Side-chain swaps in a minibinder against UhpB

The target is the sensory histidine kinase UhpB.

Target sequence: MRRLLGRLRPRQLDDLTLEQAIRSLMREMELEGRGIVSHLEWRIDESALSENQRVTLFRVCQEGLNNIVKHADASAVTLQGWQQDERLMLVIEDDGSGLPAGSGQQGFGLTGMRERVTALGGTLTISCLHGTRVSVSLPQRYV

Starting binder: MGELELTIFAHNGYFYMAARLEDEDGNIRRIIYYFTEEELDDFDDNPDFDNIDPIIPADLPRDLTPDELEELVREILAQ

Computed backbone of the complex, before any changes:
Amino acid sequence: MRRLLGRLRPRQLDDLTLEQAIRSLMREMELEGRGIVSHLEWRIDESALSENQRVTLFRVCQEGLNNIVKHADASAVTLQGWQQDERLMLVIEDDGSGLPAGSGQQGFGLTGMRERVTALGGTLTISCLHGTRVSVSLPQRYV
Amino acid sequence: MGELELTIFAHNGYFYMAARLEDEDGNIRRIIYYFTEEELDDFDDNPDFDNIDPIIPADLPRDLTPDELEELVREILAQ
């Protein structure tokens, strides 16, 4: 039952393009009011996206931004979407402290993103150096 | 540990995690782990590389694609 509720289509996608829904999401999270400078670069041709791809990309953005707001202590965030080599690429990057030092008590918090991305045959990459960079790659094959 | 990069994917019914680890001297290790879904969820909640064993104690010389990783794993397990 909880799994089914987690699979429900975001209502933002009913009336908006994916780019518009992501911009609306960033506004709703009040990033500017939290002192977080945000930037969105969107270069995906949405006419070629399946519904599952649209939902997955939106939910990954939502989960990634939630993690930044809750934990990153960041002053900037960048979201980038593009197409490359027959794959859909999404990157969410912040300039926060990354993971707290000695924080073995808190994991990466990426289970939901992993499940969504791997269900579509994609890959999830996480890089931690001076902030957190989450990279998603999905096959662009039309479904 | 310096820079950490984790790449996680499912391929042919297996869950793989390719870890790229940089030590304090700048040496790069590339290690492949595979998990049941439960083990991967546990790792995501509490990452601890000391409590998991690699599929094969192999250190890869370069980044591999998912298809290359599956072929490598199949070759190793076929021995």

All structures and binding outcomes here are computed predictions, not measurements.

Problem: I need a binder at least as good as the reference, meaning the best design so far, initially the starting binder. Does L4P clear that bar?

Solution: No, it is predicted to fall far short. Leu4, in the binder's first strand, rests against target Phe108 and forms a backbone hydrogen bond with target Cys128. The variant has no reliable bound pose. Proline lacks an amide hydrogen and restricts the backbone, which probably disrupts strand pairing.

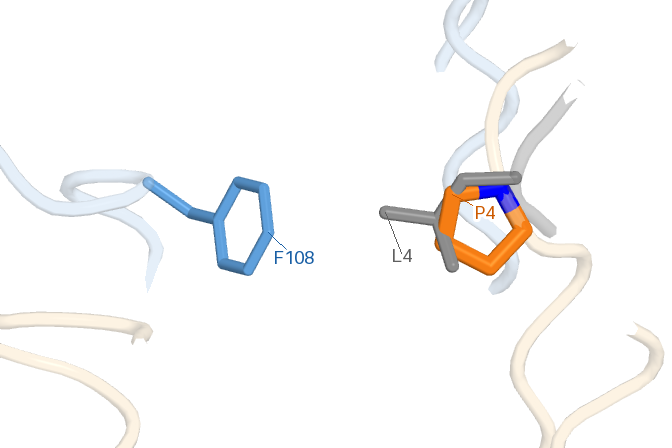
L4P is overlaid on the earlier pose, with the old side chain gray, the new one orange and target Phe108 blue. In every panel, a dashed line is a polar contact in that particular model; the discussion ignores those that don't recur across predictions.

Problem: Does E5D confer improved recognition of the target?

Solution: No, predicted recognition worsens sharply. On the same strand, Glu5 lies against target Thr125 and hydrogen-bonds to target Ser127. Aspartate keeps the charge, yet the design cannot be placed with confidence, perhaps because a side chain one carbon shorter cannot reach these partners.

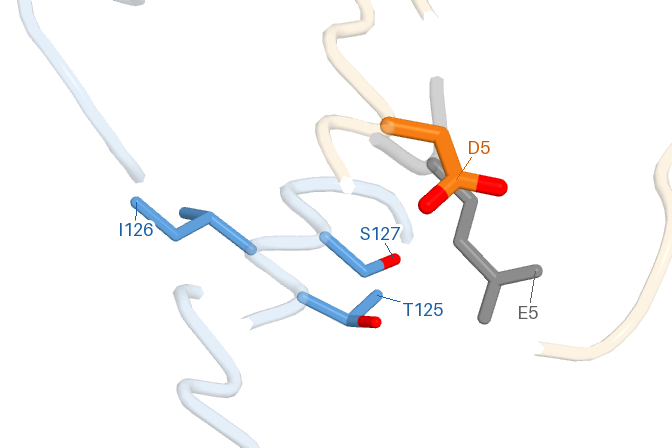
E5D is shown with target Thr125, Ile126 and Ser127.

Problem: What's the binding verdict on E5Q with L6R?

Solution: Unfavorable: much weaker predicted binding, with no dependable pose. Binder Leu6 touches target Phe108 and pairs its backbone with target Ile126. Arginine brings charge to that hydrophobic contact, while glutamine removes the charge of binder Glu5. Either swap could be responsible.

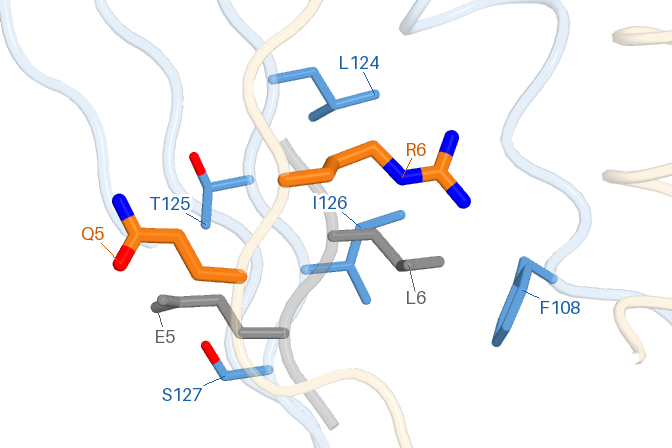
E5Q and L6R are overlaid on the earlier pose near target Phe108, Thr125, Ile126 and Ser127.

Problem: In what direction, if any, would F9M with D44E move binding?

Solution: Downward, by prediction. First-strand Phe9 contacts target Thr123, while Asp44, in the binder's first helix, hydrogen-bonds to the target at Phe108, Leu110 and Thr111. The new pose is uncertain, and the effects of losing the ring and lengthening the acid cannot be separated.

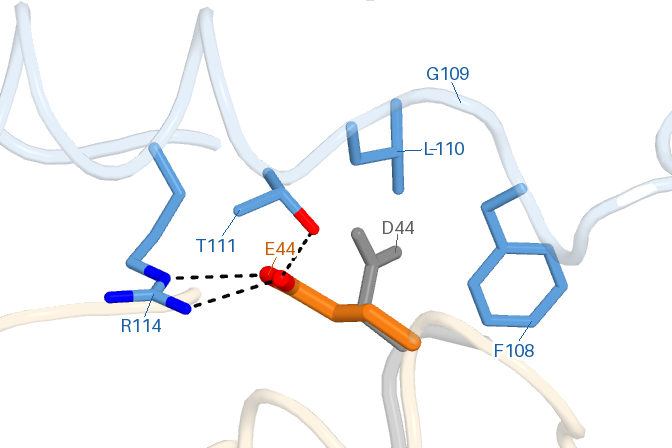
D44E is shown with target Phe108, Leu110, Thr111 and Arg114.

Problem: Would you call the E70R design a stronger or weaker binder?

Solution: Stronger, as modelled, and it becomes the reference. Glu70, in the binder's second helix, has no lasting target contact. Arginine hydrogen-bonds to target Thr123 and the backbone of target Gly121 and Gly122. Its long reach and multiple donors apparently outweigh sitting near the positive target Arg87.

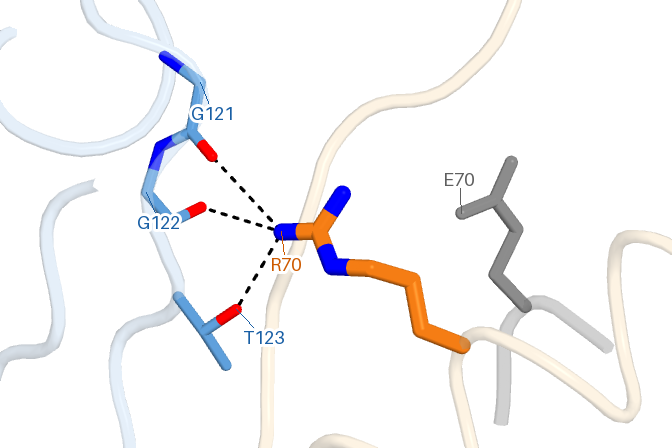
E70R is shown with target Gly121, Gly122 and Thr123, the old binder overlaid on the new pose.

Problem: Does I8T undermine what the reference already does well?

Solution: Yes, predicted binding suffers badly. First-strand Ile8 leans on target Arg114 and pairs its backbone with target Leu124. With threonine, no convincing pose emerges. Both residues suit strands, so the likelier cause is lost hydrophobic bulk.

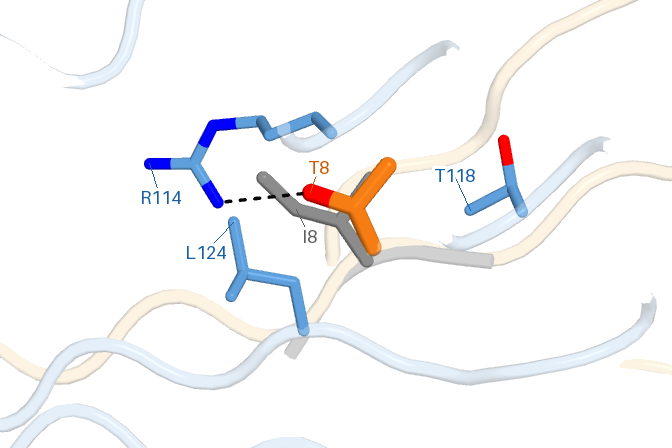
I8T is shown with target Arg114, Thr118 and Leu124.

Problem: Does a design with F15L and F43I at least match the reference?

Solution: No, it is predicted to fall far below it. Phe15, in the binder's second strand, contacts target Arg114 and Thr118, and first-helix Phe43 meets target Phe108. The variant's placement is unreliable. Smaller aliphatic groups may replace these flat rings poorly, though neither swap is tested alone.

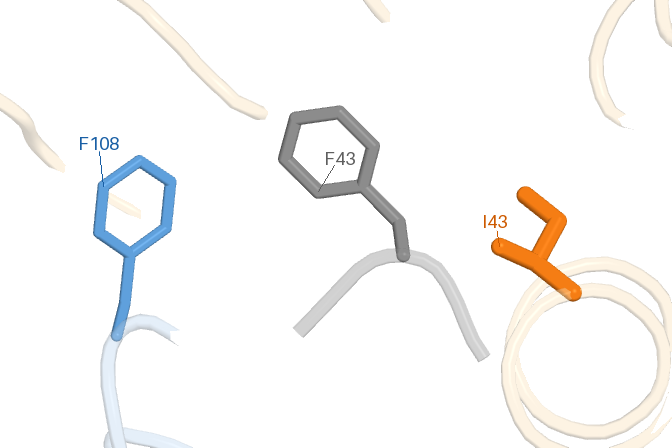
F43I is overlaid on the earlier pose beside target Phe108.

Problem: Do A58V and P66E together improve recognition?

Solution: Yes, predicted recognition improves, and both enter the reference. In the second helix, Pro66 only touches target Thr123. Glu66 keeps that contact, hydrogen-bonds to target Thr123 and Ser137, and forms a salt bridge with target Arg87, as binder Asp67 now does too. Binder loop position 58 makes no steady contact either way. The chemistry points to Glu66, but this pair cannot establish that.

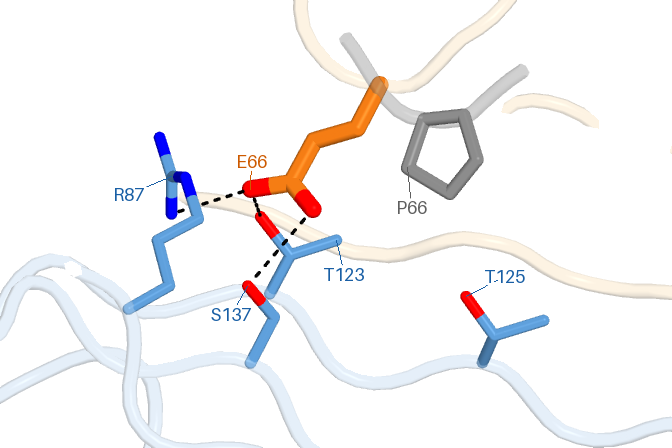
P66E is shown with target Arg87, Thr123, Thr125 and Ser137.

Problem: What's the verdict on F15Q with D44E?

Solution: Unfavorable: far weaker computed binding, without a trustworthy pose. Glutamine replaces the ring lying against target Thr118, and glutamate may misalign the hydrogen bonds binder Asp44 makes to target Leu110 and Thr111. Again D44E has a companion, so its own effect stays unknown.

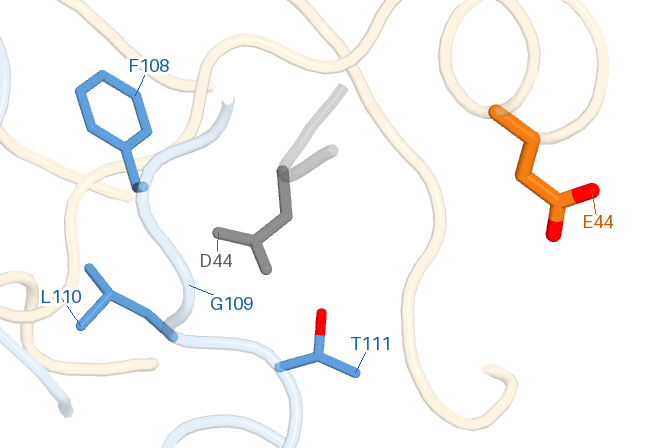
D44E is overlaid on the earlier pose near target Phe108, Gly109, Leu110 and Thr111.

Problem: Which way, if any, would P47A move binding?

Solution: Steeply downward, in the prediction. Pro47 sits in a binder loop against target Gly107 and Phe108. Alanine offers less surface and more backbone freedom, either of which might explain why the pose becomes uncertain.

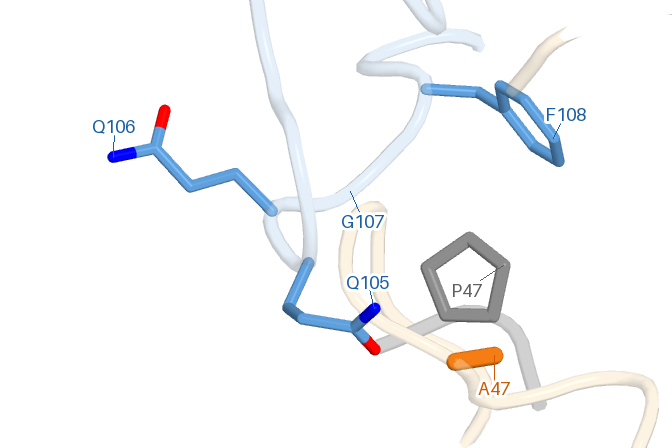
P47A is overlaid on the earlier pose near target Gln105, Gln106, Gly107 and Phe108.

Problem: Would F15N give a stronger or weaker binder?

Solution: Much weaker, as modelled. The binder gives up its ring against target Thr118 and has no clear placement. This single swap shows that position 15 matters in itself, probably because a small polar amide cannot supply the same nonpolar packing.

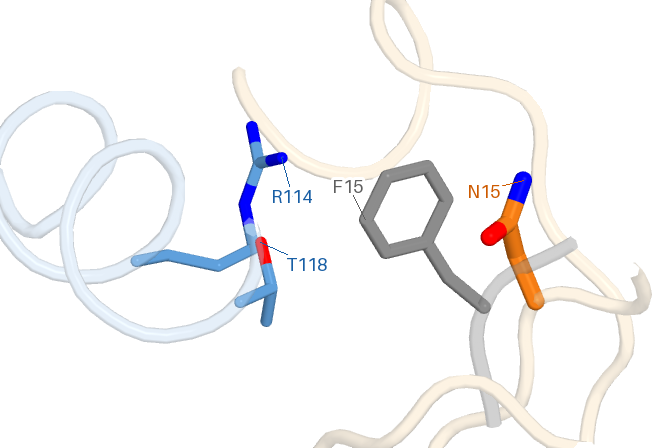
F15N is overlaid on the earlier pose near target Arg114 and Thr118.

Problem: Does L40V undermine the reference?

Solution: Yes, severely, according to the prediction. First-helix Leu40 rests against target Arg114, and the valine design lacks a reliable pose. Valine is shorter and less suited to helices, so both reach and helix stability may suffer.

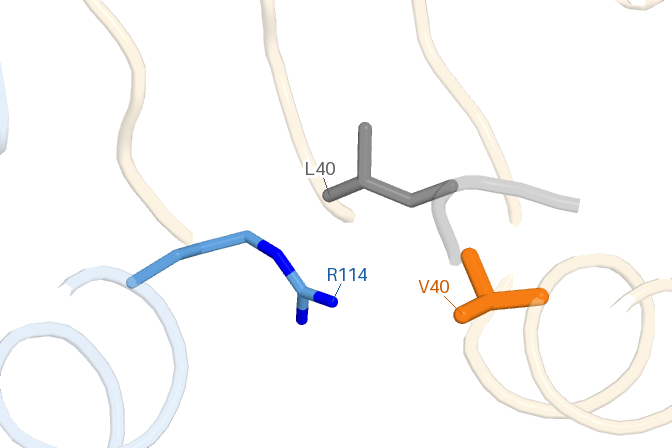
L40V is overlaid on the earlier pose beside target Arg114.

Problem: I need a binder at least as good as the reference. Does D44L clear that bar?

Solution: Yes, it is predicted to surpass it, and becomes the reference. Leucine gives up aspartate's hydrogen bonds to target Leu110 and Thr111, keeps the backbone bond to target Phe108, and settles against target Arg114. Binder Phe15 and Glu37 also gain contact with that arginine, Glu37 with a salt bridge. Better packing there seems to repay the lost polar bonds.

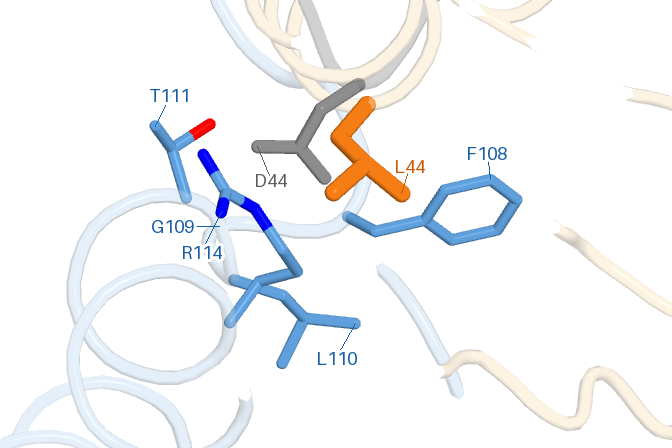
D44L is shown with target Phe108, Leu110, Thr111 and Arg114.

Problem: Does V58A confer improved recognition?

Solution: Yes, computed recognition improves, so the reference returns to alanine. Neither residue at this loop position steadily touches the target, and contacts do not explain the gain. The result does suggest that P66E drove the earlier paired improvement.

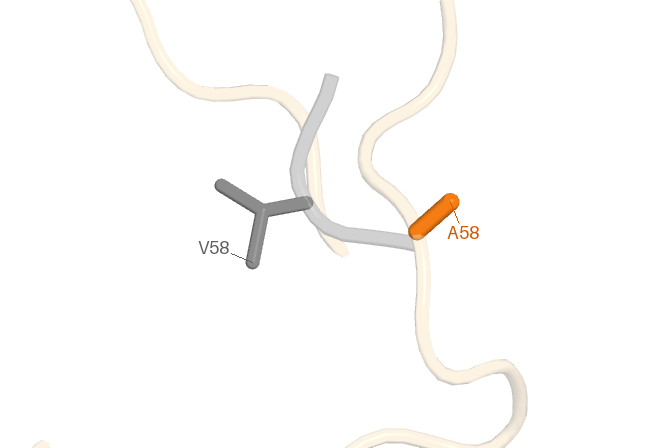
V58A is shown with the old binder overlaid on the new pose and no target residue close enough to draw.

Problem: What's the binding verdict on E37Y?

Solution: Unfavorable: much weaker predicted binding. First-helix Glu37 lies against target Arg114 and forms a salt bridge with it, despite the nearby negative target Glu115. Tyrosine leaves the pose in doubt, suggesting that losing the bridge costs more than any relief from repulsion.

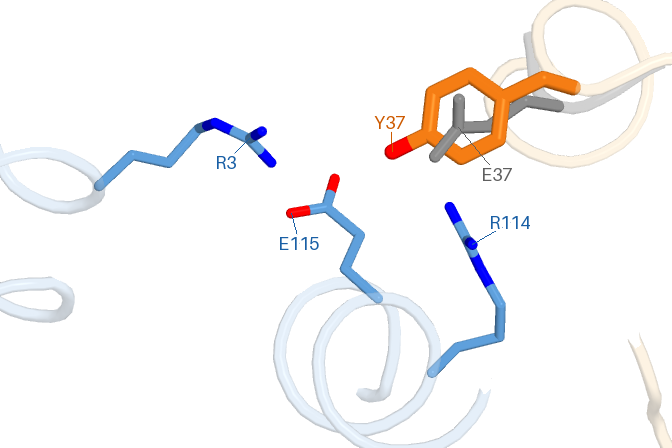
E37Y is overlaid on the earlier pose near target Arg3, Arg114 and Glu115.

Problem: In what direction, if any, would E3P move binding?

Solution: Upward, by prediction, and the swap joins the reference. Early in the first strand, Glu3 touches target Leu129, whereas Pro3 meets target Phe108. Binder Glu37 also no longer sits close to target Glu115. Proline's ring plausibly suits the aromatic surface, and unlike position 4, this position has no backbone bond to the target to lose.

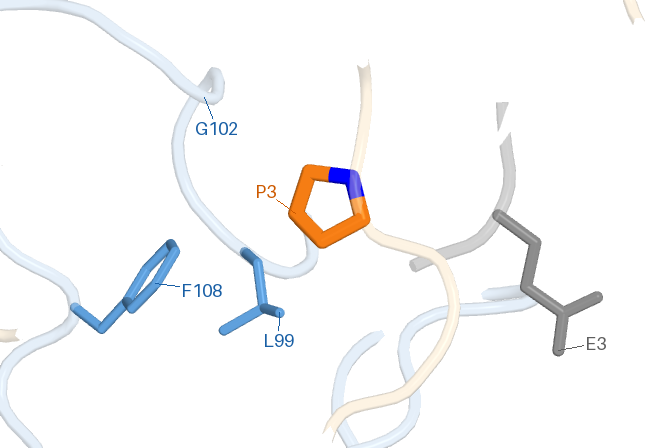
E3P is shown with target Leu99, Gly102 and Phe108, the old binder overlaid on the new pose.

Problem: Would you call the P47I design stronger or weaker?

Solution: Far weaker, as modelled. Isoleucine replaces the loop proline against target Gly107 and Phe108, and no dependable pose results. Since both alanine and this larger hydrophobe fare badly, proline's shape or rigidity probably matters more than bulk.

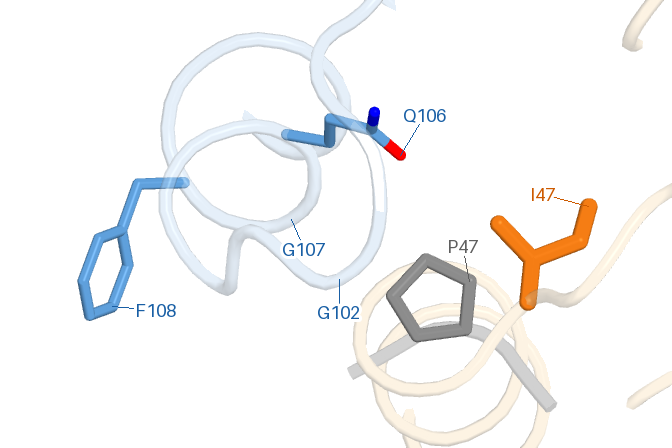
P47I is shown with target Gly102, Gln106, Gly107 and Phe108.

The best design overall carries E3P, D44L, P66E and E70R. It has a confidently modelled interface and is predicted to bind far better than the start.

Final binder: MGPLELTIFAHNGYFYMAARLEDEDGNIRRIIYYFTEEELDDFLDNPDFDNIDPIIPADLPRDLTEDELRELVREILAQ

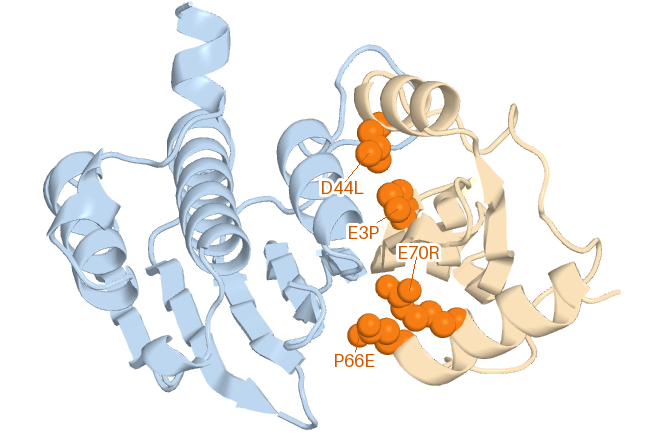
The final complex shows the target in pale blue, the binder in pale orange and side chains that differ from the start as orange spheres.

Against this target, the predictions favor a binder strand whose Leu4, Leu6 and Ile8 pair with the target backbone at Cys128, Ile126 and Leu124, with Glu5 reaching target Ser127. They favor nonpolar surfaces around target Phe108, supplied by binder Pro3, Leu6, Phe43, Pro47 and Phe49. Around target Arg114, they favor hydrophobic packing from binder Ile8, Phe15, Leu40 and Leu44, plus salt bridges from binder Glu37 and Asp41. On the second helix, they favor acids at 66 and 67 facing target Arg87, and arginine at 70 reaching the target backbone.

The predictions argue against proline at binder position 4, shorter side chains at 5 or 40, small polar residues at 8 or 15, tyrosine at 37, and giving up the loop proline at 47.